User: What chemical problem does this site on DNA gyrase subunit A from Nocardioides sp. 616 pose for a nanobody?

Expert: The surface is mostly helical and mixes acidic, basic and hydrophobic side chains. A binder has to cover the greasy patches without burying charges unpaired. All structures and binding outcomes here are computed, not measured.

User: These are the sequences, numbered sequentially rather than by an antibody scheme.

Target: MRDRDSEISASAQLQLARDELLVVEAVEAAASNAHGVLDVLLTSSDAESAVEALQEQFGLTQIQAHVVMDMQFRRVTQIERRKFRERCEALIERIRDIEAQTHRS

Starting nanobody, the first template: EVQLVESGGGLVQTGGSLRLSCTASGSISQFYVLGWYRQVPGTQYELVAGILSYRFTRYEDSVKGRFTISRDNAKNTLYLQMNSLKPEDTGMYYCAGREFDETRLSWGQGTQVTVSS

Here is the predicted structure of the unmutated complex.
């Protein structure tokens, strides 16, 4: 399999990495505070109210609150939480690298 | 590894429409980021349209208002509706996505779109 990912334009790579980070960061944050997230959901009257409360109480964007509402419970296991933390770190560095390449020229 | 297969490309006149489909061999719900990319041979891949977390769409500026990305989980398929096509839209279109457990994008083999003047 060829590494087609490296043949994507820098602007597309940057947008992809930012979109991935938006999702992965929300999952990692929610999984790291799963009891808090569940408490919000259990005390909310409906999904719409839960989305609003997640934004307010966890500082999530509307997109991220929906990510959390739709995330799989398996993501809260110890191995999964570590994977998402590591992926967040990798995505942050990738964005910095792409931005450095773009700004340097 | 989940396989992605595109279809729906072809030759169309300026102003025409095409609908691309991308079907997954496994569950398309395994992808948290999905998108359509296009390439003219010898150039880099550009992101045309993306959908993240099953719900949120993004579009390249040149296709906004003309293209619509959507997904149908029951049919295990991602779509790209392309309207008001221009010769500049000519290229090989690829479906690609990232699964939660993978570090690289999964890519389809592509479908050719050719827009004649």
């Amino acid at each position: 399999m060829r590494d087609r990912d490296s043949e994507i334009s820098a602007s597309a790579q940057l947008q992809l990495a930012r979109d991935e980070l938006l999702v992965v960061e929300a999952v990692e944050a929610a999984a790291s505070n799963a009891h808090g997230v569940l408490d919000v959901l259990l005390t909310s009257s409906d999904a719409e109210s839960a989305v609003e409360a997640l934004q307010e109480q966890f500082g999530l964007t509307q997109i991220q609150a929906h990510v959390v509402m739709d995330m799989q419970f398996r993501r809260v296991t110890q191995i999964e939480r570590r994977k998402f933390r590591e992926r967040c770190e990798a995505l942050i560095e990738r964005i910095r690298d792409i931005e450095a390449q773009t700004h340097r020229s | 590894e989940v396989q992605l297969v595109e279809s729906g490309g072809g030759l169309v006149q300026t102003g025409g429409s095409l609908r691309l489909s991308c079907t997954a061999s496994g569950s398309i719900s395994q992808f948290y980021v999905l998108g359509w990319y296009r390439q003219v041979p010898g150039t880099q891949y550009e992101l045309v349209a993306g959908i993240l977390s099953y719900r949120f769409t993004r579009y390249e500026d040149s296709v906004k208002g003309r293209f619509t990305i959507s997904r149908d989980n029951a049919k295990n398929t991602l779509y790209l509706q392309m309207n008001s096509l221009k010769p500049e839209d000519t290229g090989m279109y690829y479906c690609a996505g990232r699964e939660f457990d993978e570090t690289r994008l999964s890519w389809g083999q592509g479908t050719q779109v050719t827009v004649s003047s």

What happens with R to N at position 98, F to E at 100 and R to K at 104?

Expert: The design is predicted to bind more weakly. In CDR3, N98 loses the salt bridge to target E20. E100 pairs with target R75 but gives up phenylalanine's packing on V23 and F84. The new ion pair may not repay those losses.

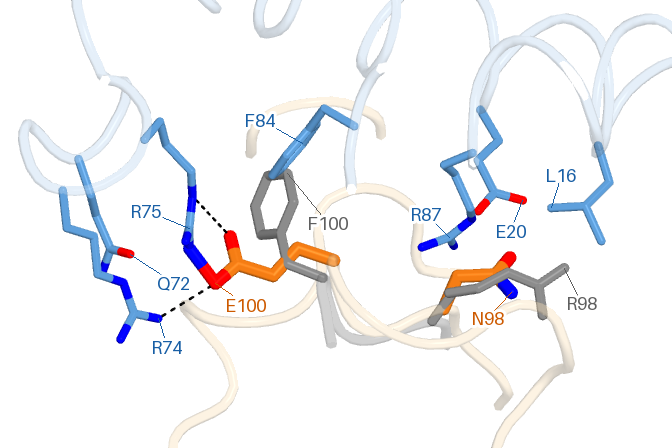
Substitutions at 98 and 100 near target E20, R75 and F84, with old side chains gray, new ones orange and target residues blue. The close-ups each come from a single predicted structure, whose polar contacts are dashed; a bond that most other predictions lack is treated as absent in the text.

User: And V to P at position 33, E to W at 99 and D to E at 101?

Expert: Predicted binding is weaker. P33 in CDR1 loses contact with target L16, W99 finds no stable partner, and E101 switches its salt bridge from target R75 to K83. Any of these could contribute.

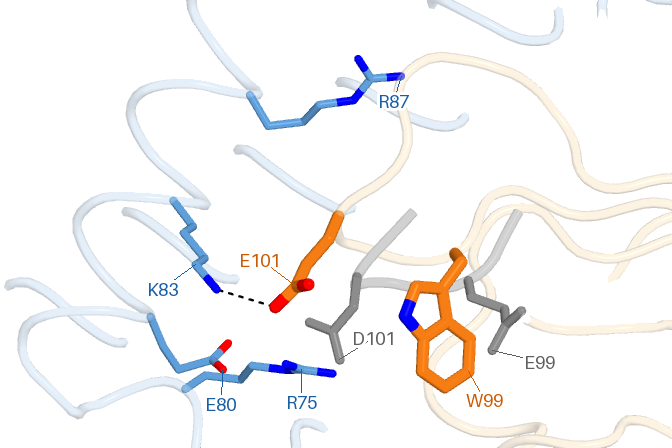
Substitutions at 99 and 101 near target R75, K83 and R87.

User: What about S to R at position 53?

Expert: It is expected to reduce affinity. The serine in CDR2 only grazes target V67, and arginine grazes V67 and D70 without forming a salt bridge. A bulky, unpaired charge probably suits this spot poorly.

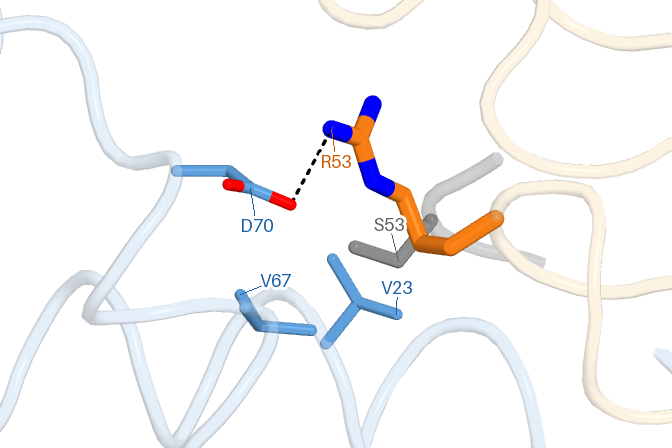
S to R at position 53 near target V67 and D70.

User: R to Y at position 55?

Expert: Predicted binding is essentially unchanged, so arginine stays. Both residues pack on target H66. Tyrosine hydrogen-bonds to D70 where arginine forms a salt bridge, suggesting that the charge is dispensable.

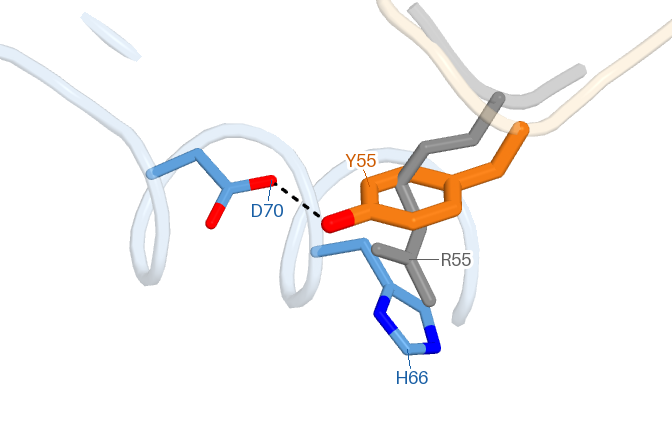
R to Y at position 55 beside target H66 and D70.

User: How about F to Y at position 56, R to Y at 58 and F to L at 100?

Expert: This design is predicted to bind more tightly and becomes the template. Y56 keeps target I63 and hydrogen-bonds to H66. Y58 keeps target Q15 but drops the D19 salt bridge, while the smaller L100 still packs on target R75 and F84. Binder D101 also gains a salt bridge to target R74. The credit cannot be divided.

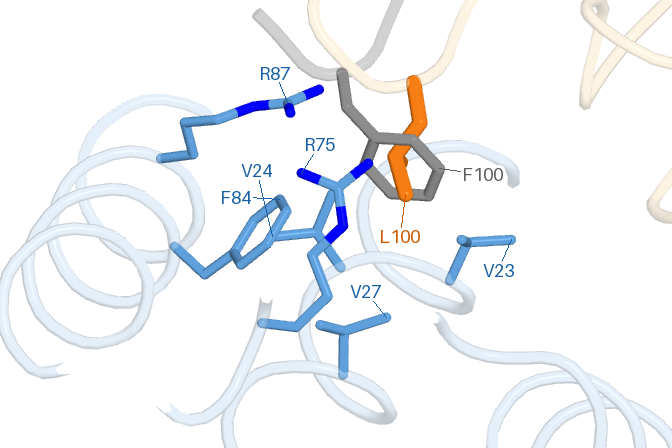
F to L at position 100 among target V23, R75 and F84.

User: What of Y to F at position 56 with E to R at 102?

Expert: Expected affinity stays about level, and neither is kept. F56 packs on target I63 and H66 without the hydrogen bond, so the hydroxyl seems optional. Either charge at 102 only brushes target R87.

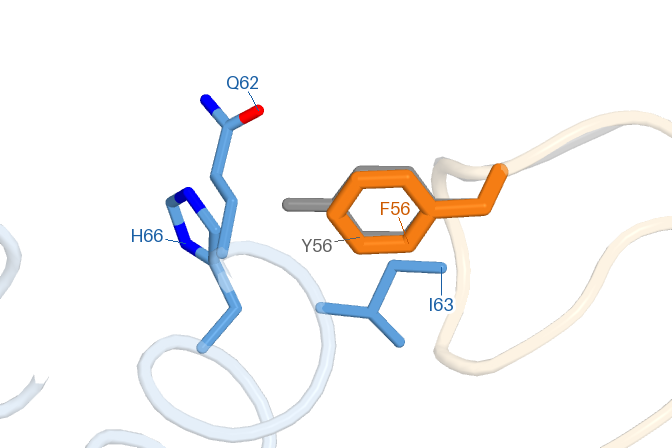
Y to F at position 56 beside target I63 and H66.

User: L to R at position 100, R to Y at 104 and L to S at 105?

Expert: Predicted binding is much weaker, with no reliable placement of the binder, so the new contacts are unknown. In the template, L100 packs on target R75 and F84, R104 pairs with target D3, and L105 lies against target D5. Arginine at 100 might be repelled by that basic neighborhood.

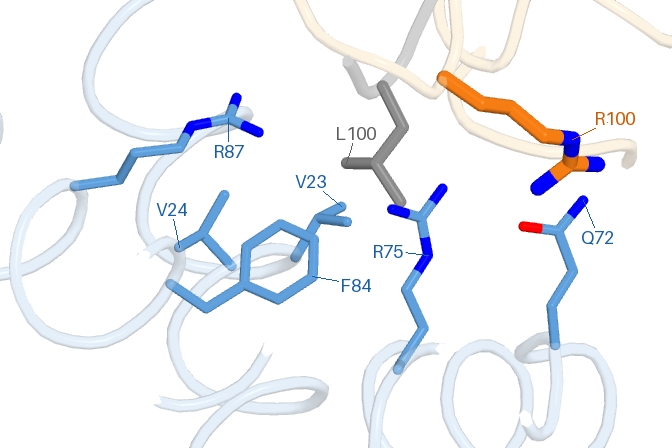
L to R at position 100, overlaid on the template's pose, near target R75, F84 and R87.

User: Y to N at position 56 and D to N at 101?

Expert: The pair is expected to reduce affinity. N56 still touches target I63 but loses the H66 hydrogen bond. Neutral N101 trades salt bridges with target R74, R75 and K83 for a hydrogen bond to R75, plausibly a poor exchange.

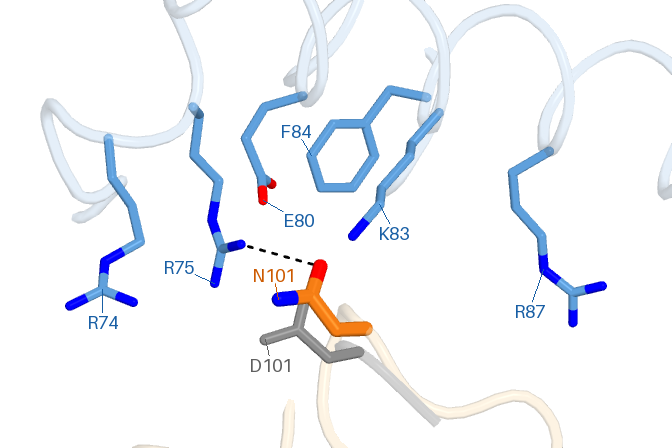
D to N at position 101 near target R74, R75 and K83.

User: What does L to F at position 105 do?

Expert: The design is predicted to bind far more weakly. The backbone hydrogen bond to target D5 survives, but packing shifts from D5 to L16, and framework E46 loses its bond to target S9. The ring may be too bulky, though these contacts hardly explain so large a drop.

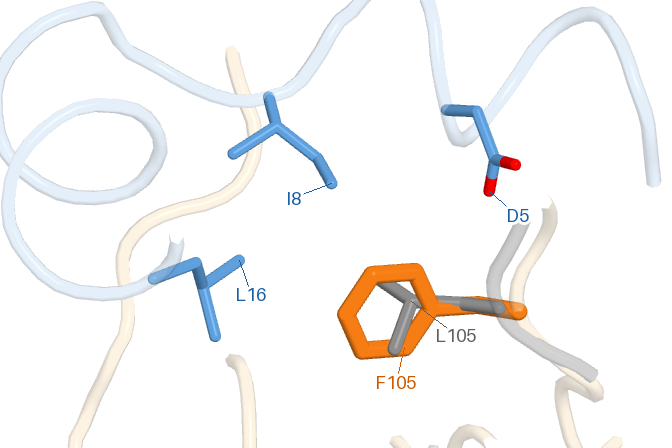
L to F at position 105 near target D5, I8 and L16.

User: And V to S at position 33?

Expert: Predicted binding is stronger, and S33 joins the template. Both residues merely skim target L16. Elsewhere, binder Y58 gains a hydrogen bond to target D19, while binder L100 leaves target R75. Any benefit is probably indirect.

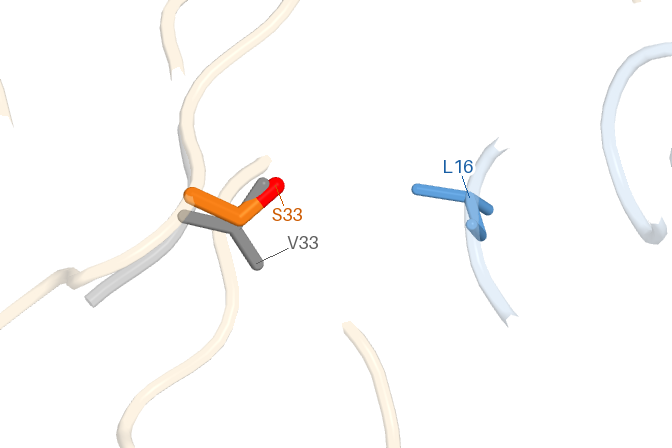
V to S at position 33 beside target L16.

User: S to V at position 53 with Y to G at 54?

Expert: Together they are expected to enhance affinity, and both enter the template. Like serine, V53 lightly touches target I63 and V67, and it also reaches V23. G54 gives up a marginal contact with target D70. Valine may suit the hydrophobic patch, or glycine may relax the loop.

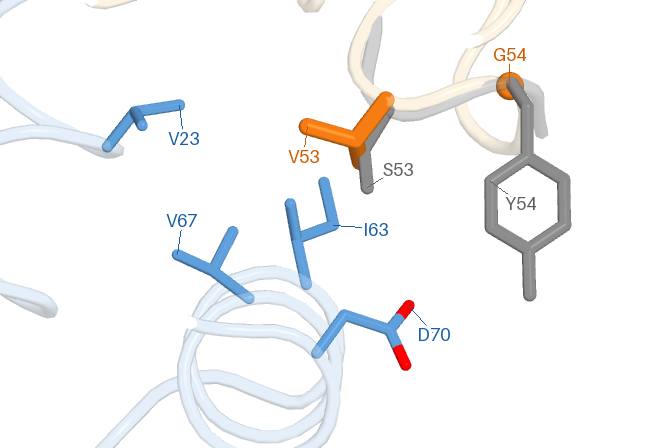
Substitutions at 53 and 54 near target V23, I63, V67 and D70.

User: What about Y to K at position 32, S to G at 33 and R to S at 104?

Expert: This combination is predicted to bind more weakly. K32 loses tyrosine's packing on target E20 and V23, G33 has no lasting contact, and S104 cannot keep the salt bridge to target D3. Losing the ring's broad surface is one plausible cost.

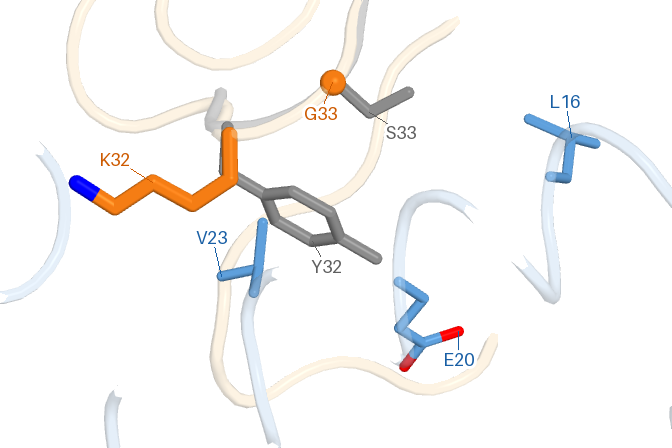
Substitutions at 32 and 33 near target L16, E20 and V23.

User: R to T at position 55, Y to M at 56 and R to A at 98?

Expert: Predicted binding is about the same, and the template stands. T55 lets go of target H66 and A98 of target E20, while M56 keeps target I63. Binder V53 now packs on target I63 and V67, which may compensate.

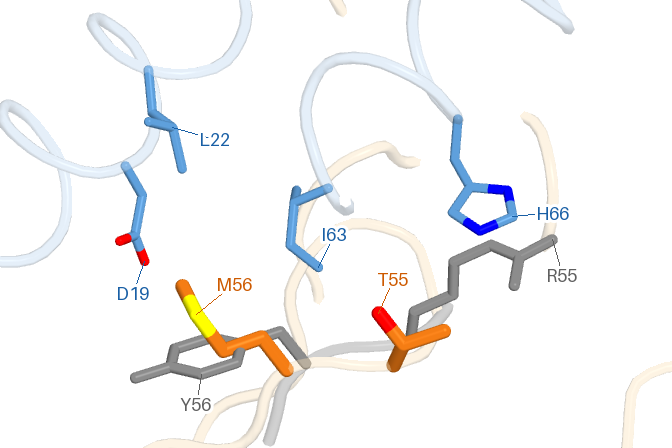
Substitutions at 55 and 56 near target I63 and H66.

User: L to A at position 52, Y to N at 56 and D to E at 101?

Expert: These are expected to reduce affinity sharply. A52 scarcely reaches target D19, where leucine packs. N56 keeps target I63, and E101 keeps target R74 and R75 but loses K83. Binder R55 and Y58 also lose hydrogen bonds, suggesting that the CDR2 side loosens.

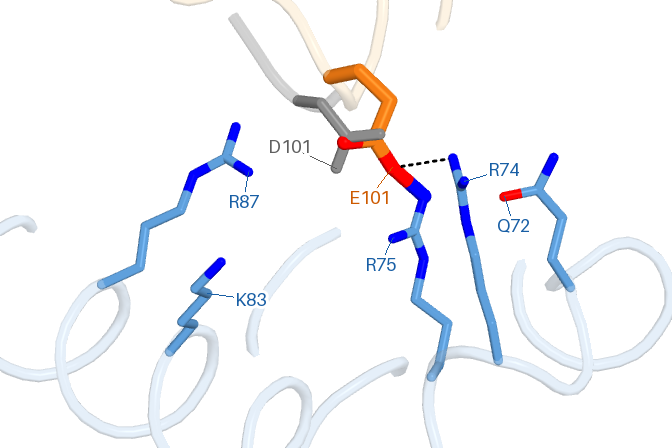
D to E at position 101 near target R74, R75 and K83.

User: R to K at position 104?

Expert: Expected affinity is little changed, so arginine remains. Lysine loses the salt bridge to target D3 and only grazes D5. That ion pair apparently contributes little.

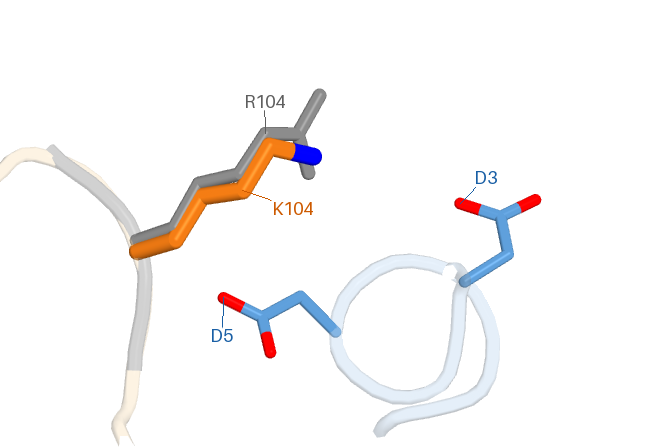
R to K at position 104 near target D3 and D5.

User: How about Y to L at position 32, L to R at 52 and Y to Q at 58?

Expert: Predicted binding is far weaker. L32 preserves packing on target E20 and V23, and R52 turns packing on target D19 into a salt bridge. Q58, however, loses D19 and only skims target Q15, and framework L47 leaves target A12 and Q15. Close packing may matter more here than charge pairing.

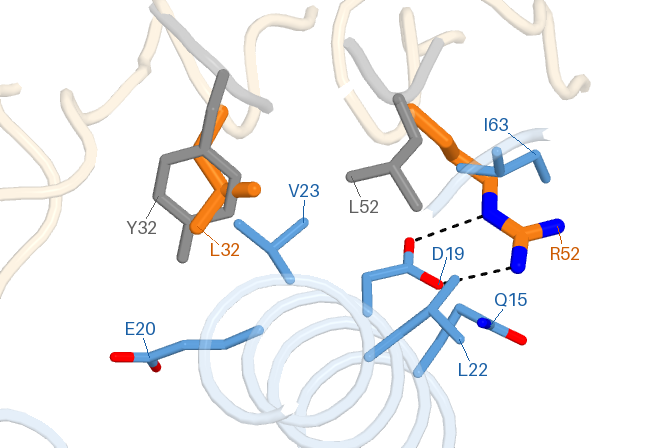
Substitutions at 32 and 52 near target D19, E20 and V23.

User: Y to R at position 58 and D to F at 101?

Expert: The design is predicted to bind more weakly. R58 forms a salt bridge with target D19 in place of tyrosine's packing and hydrogen bond. F101 packs on target K83, F84 and R87 but forfeits aspartate's salt bridges, which probably suit this basic patch better.

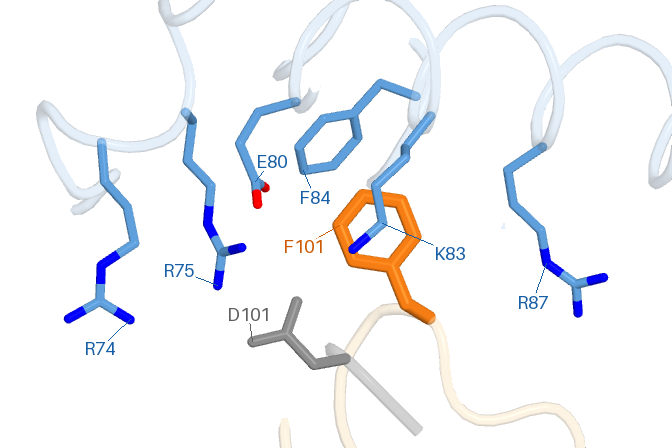
D to F at position 101 near target R75, K83, F84 and R87.

User: Which design comes out best overall?

Expert: The template carrying S33, V53, G54, Y56, Y58 and L100. It is predicted to bind far more tightly than the start, with a confidently modelled interface.

Final sequence: EVQLVESGGGLVQTGGSLRLSCTASGSISQFYSLGWYRQVPGTQYELVAGILVGRYTYYEDSVKGRFTISRDNAKNTLYLQMNSLKPEDTGMYYCAGRELDETRLSWGQGTQVTVSS

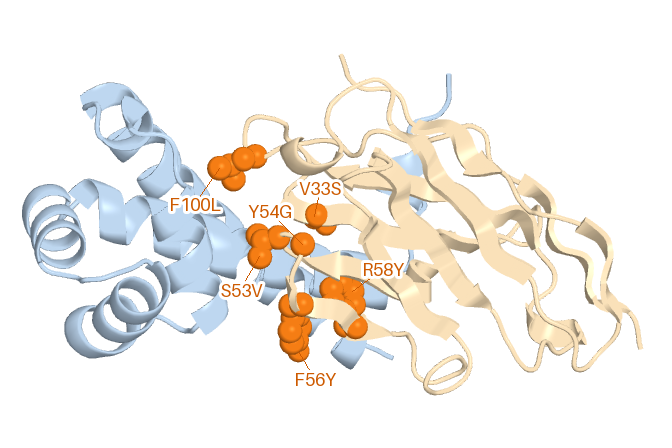
The whole final complex, with the target pale blue, the binder pale orange and side chains that differ from the start as orange spheres.

User: So what does this target want from a binder?

Expert: The predictions favor aspartate at 101, facing target R74, R75 and K83, and a hydrophobic residue at 100 against target F84. They also favor packing from binder Y32 on target E20 and V23, and from binder L52 and Y58 around target D19, with a ring or methionine at 56 against target I63. Most of these preferences are inferred from combined substitutions. Single substitutions support serine over valine at 33 and leucine over phenylalanine at 105.

Framework residues, including Y45 and W107, hold the target's R4 to S9 stretch, though none is varied. Positions 55, 102 and 104 look tolerant. The predictions argue against arginine at 53, extra bulk at 105, removing the charge at 101, and trading packing for a salt bridge at 52 or 100.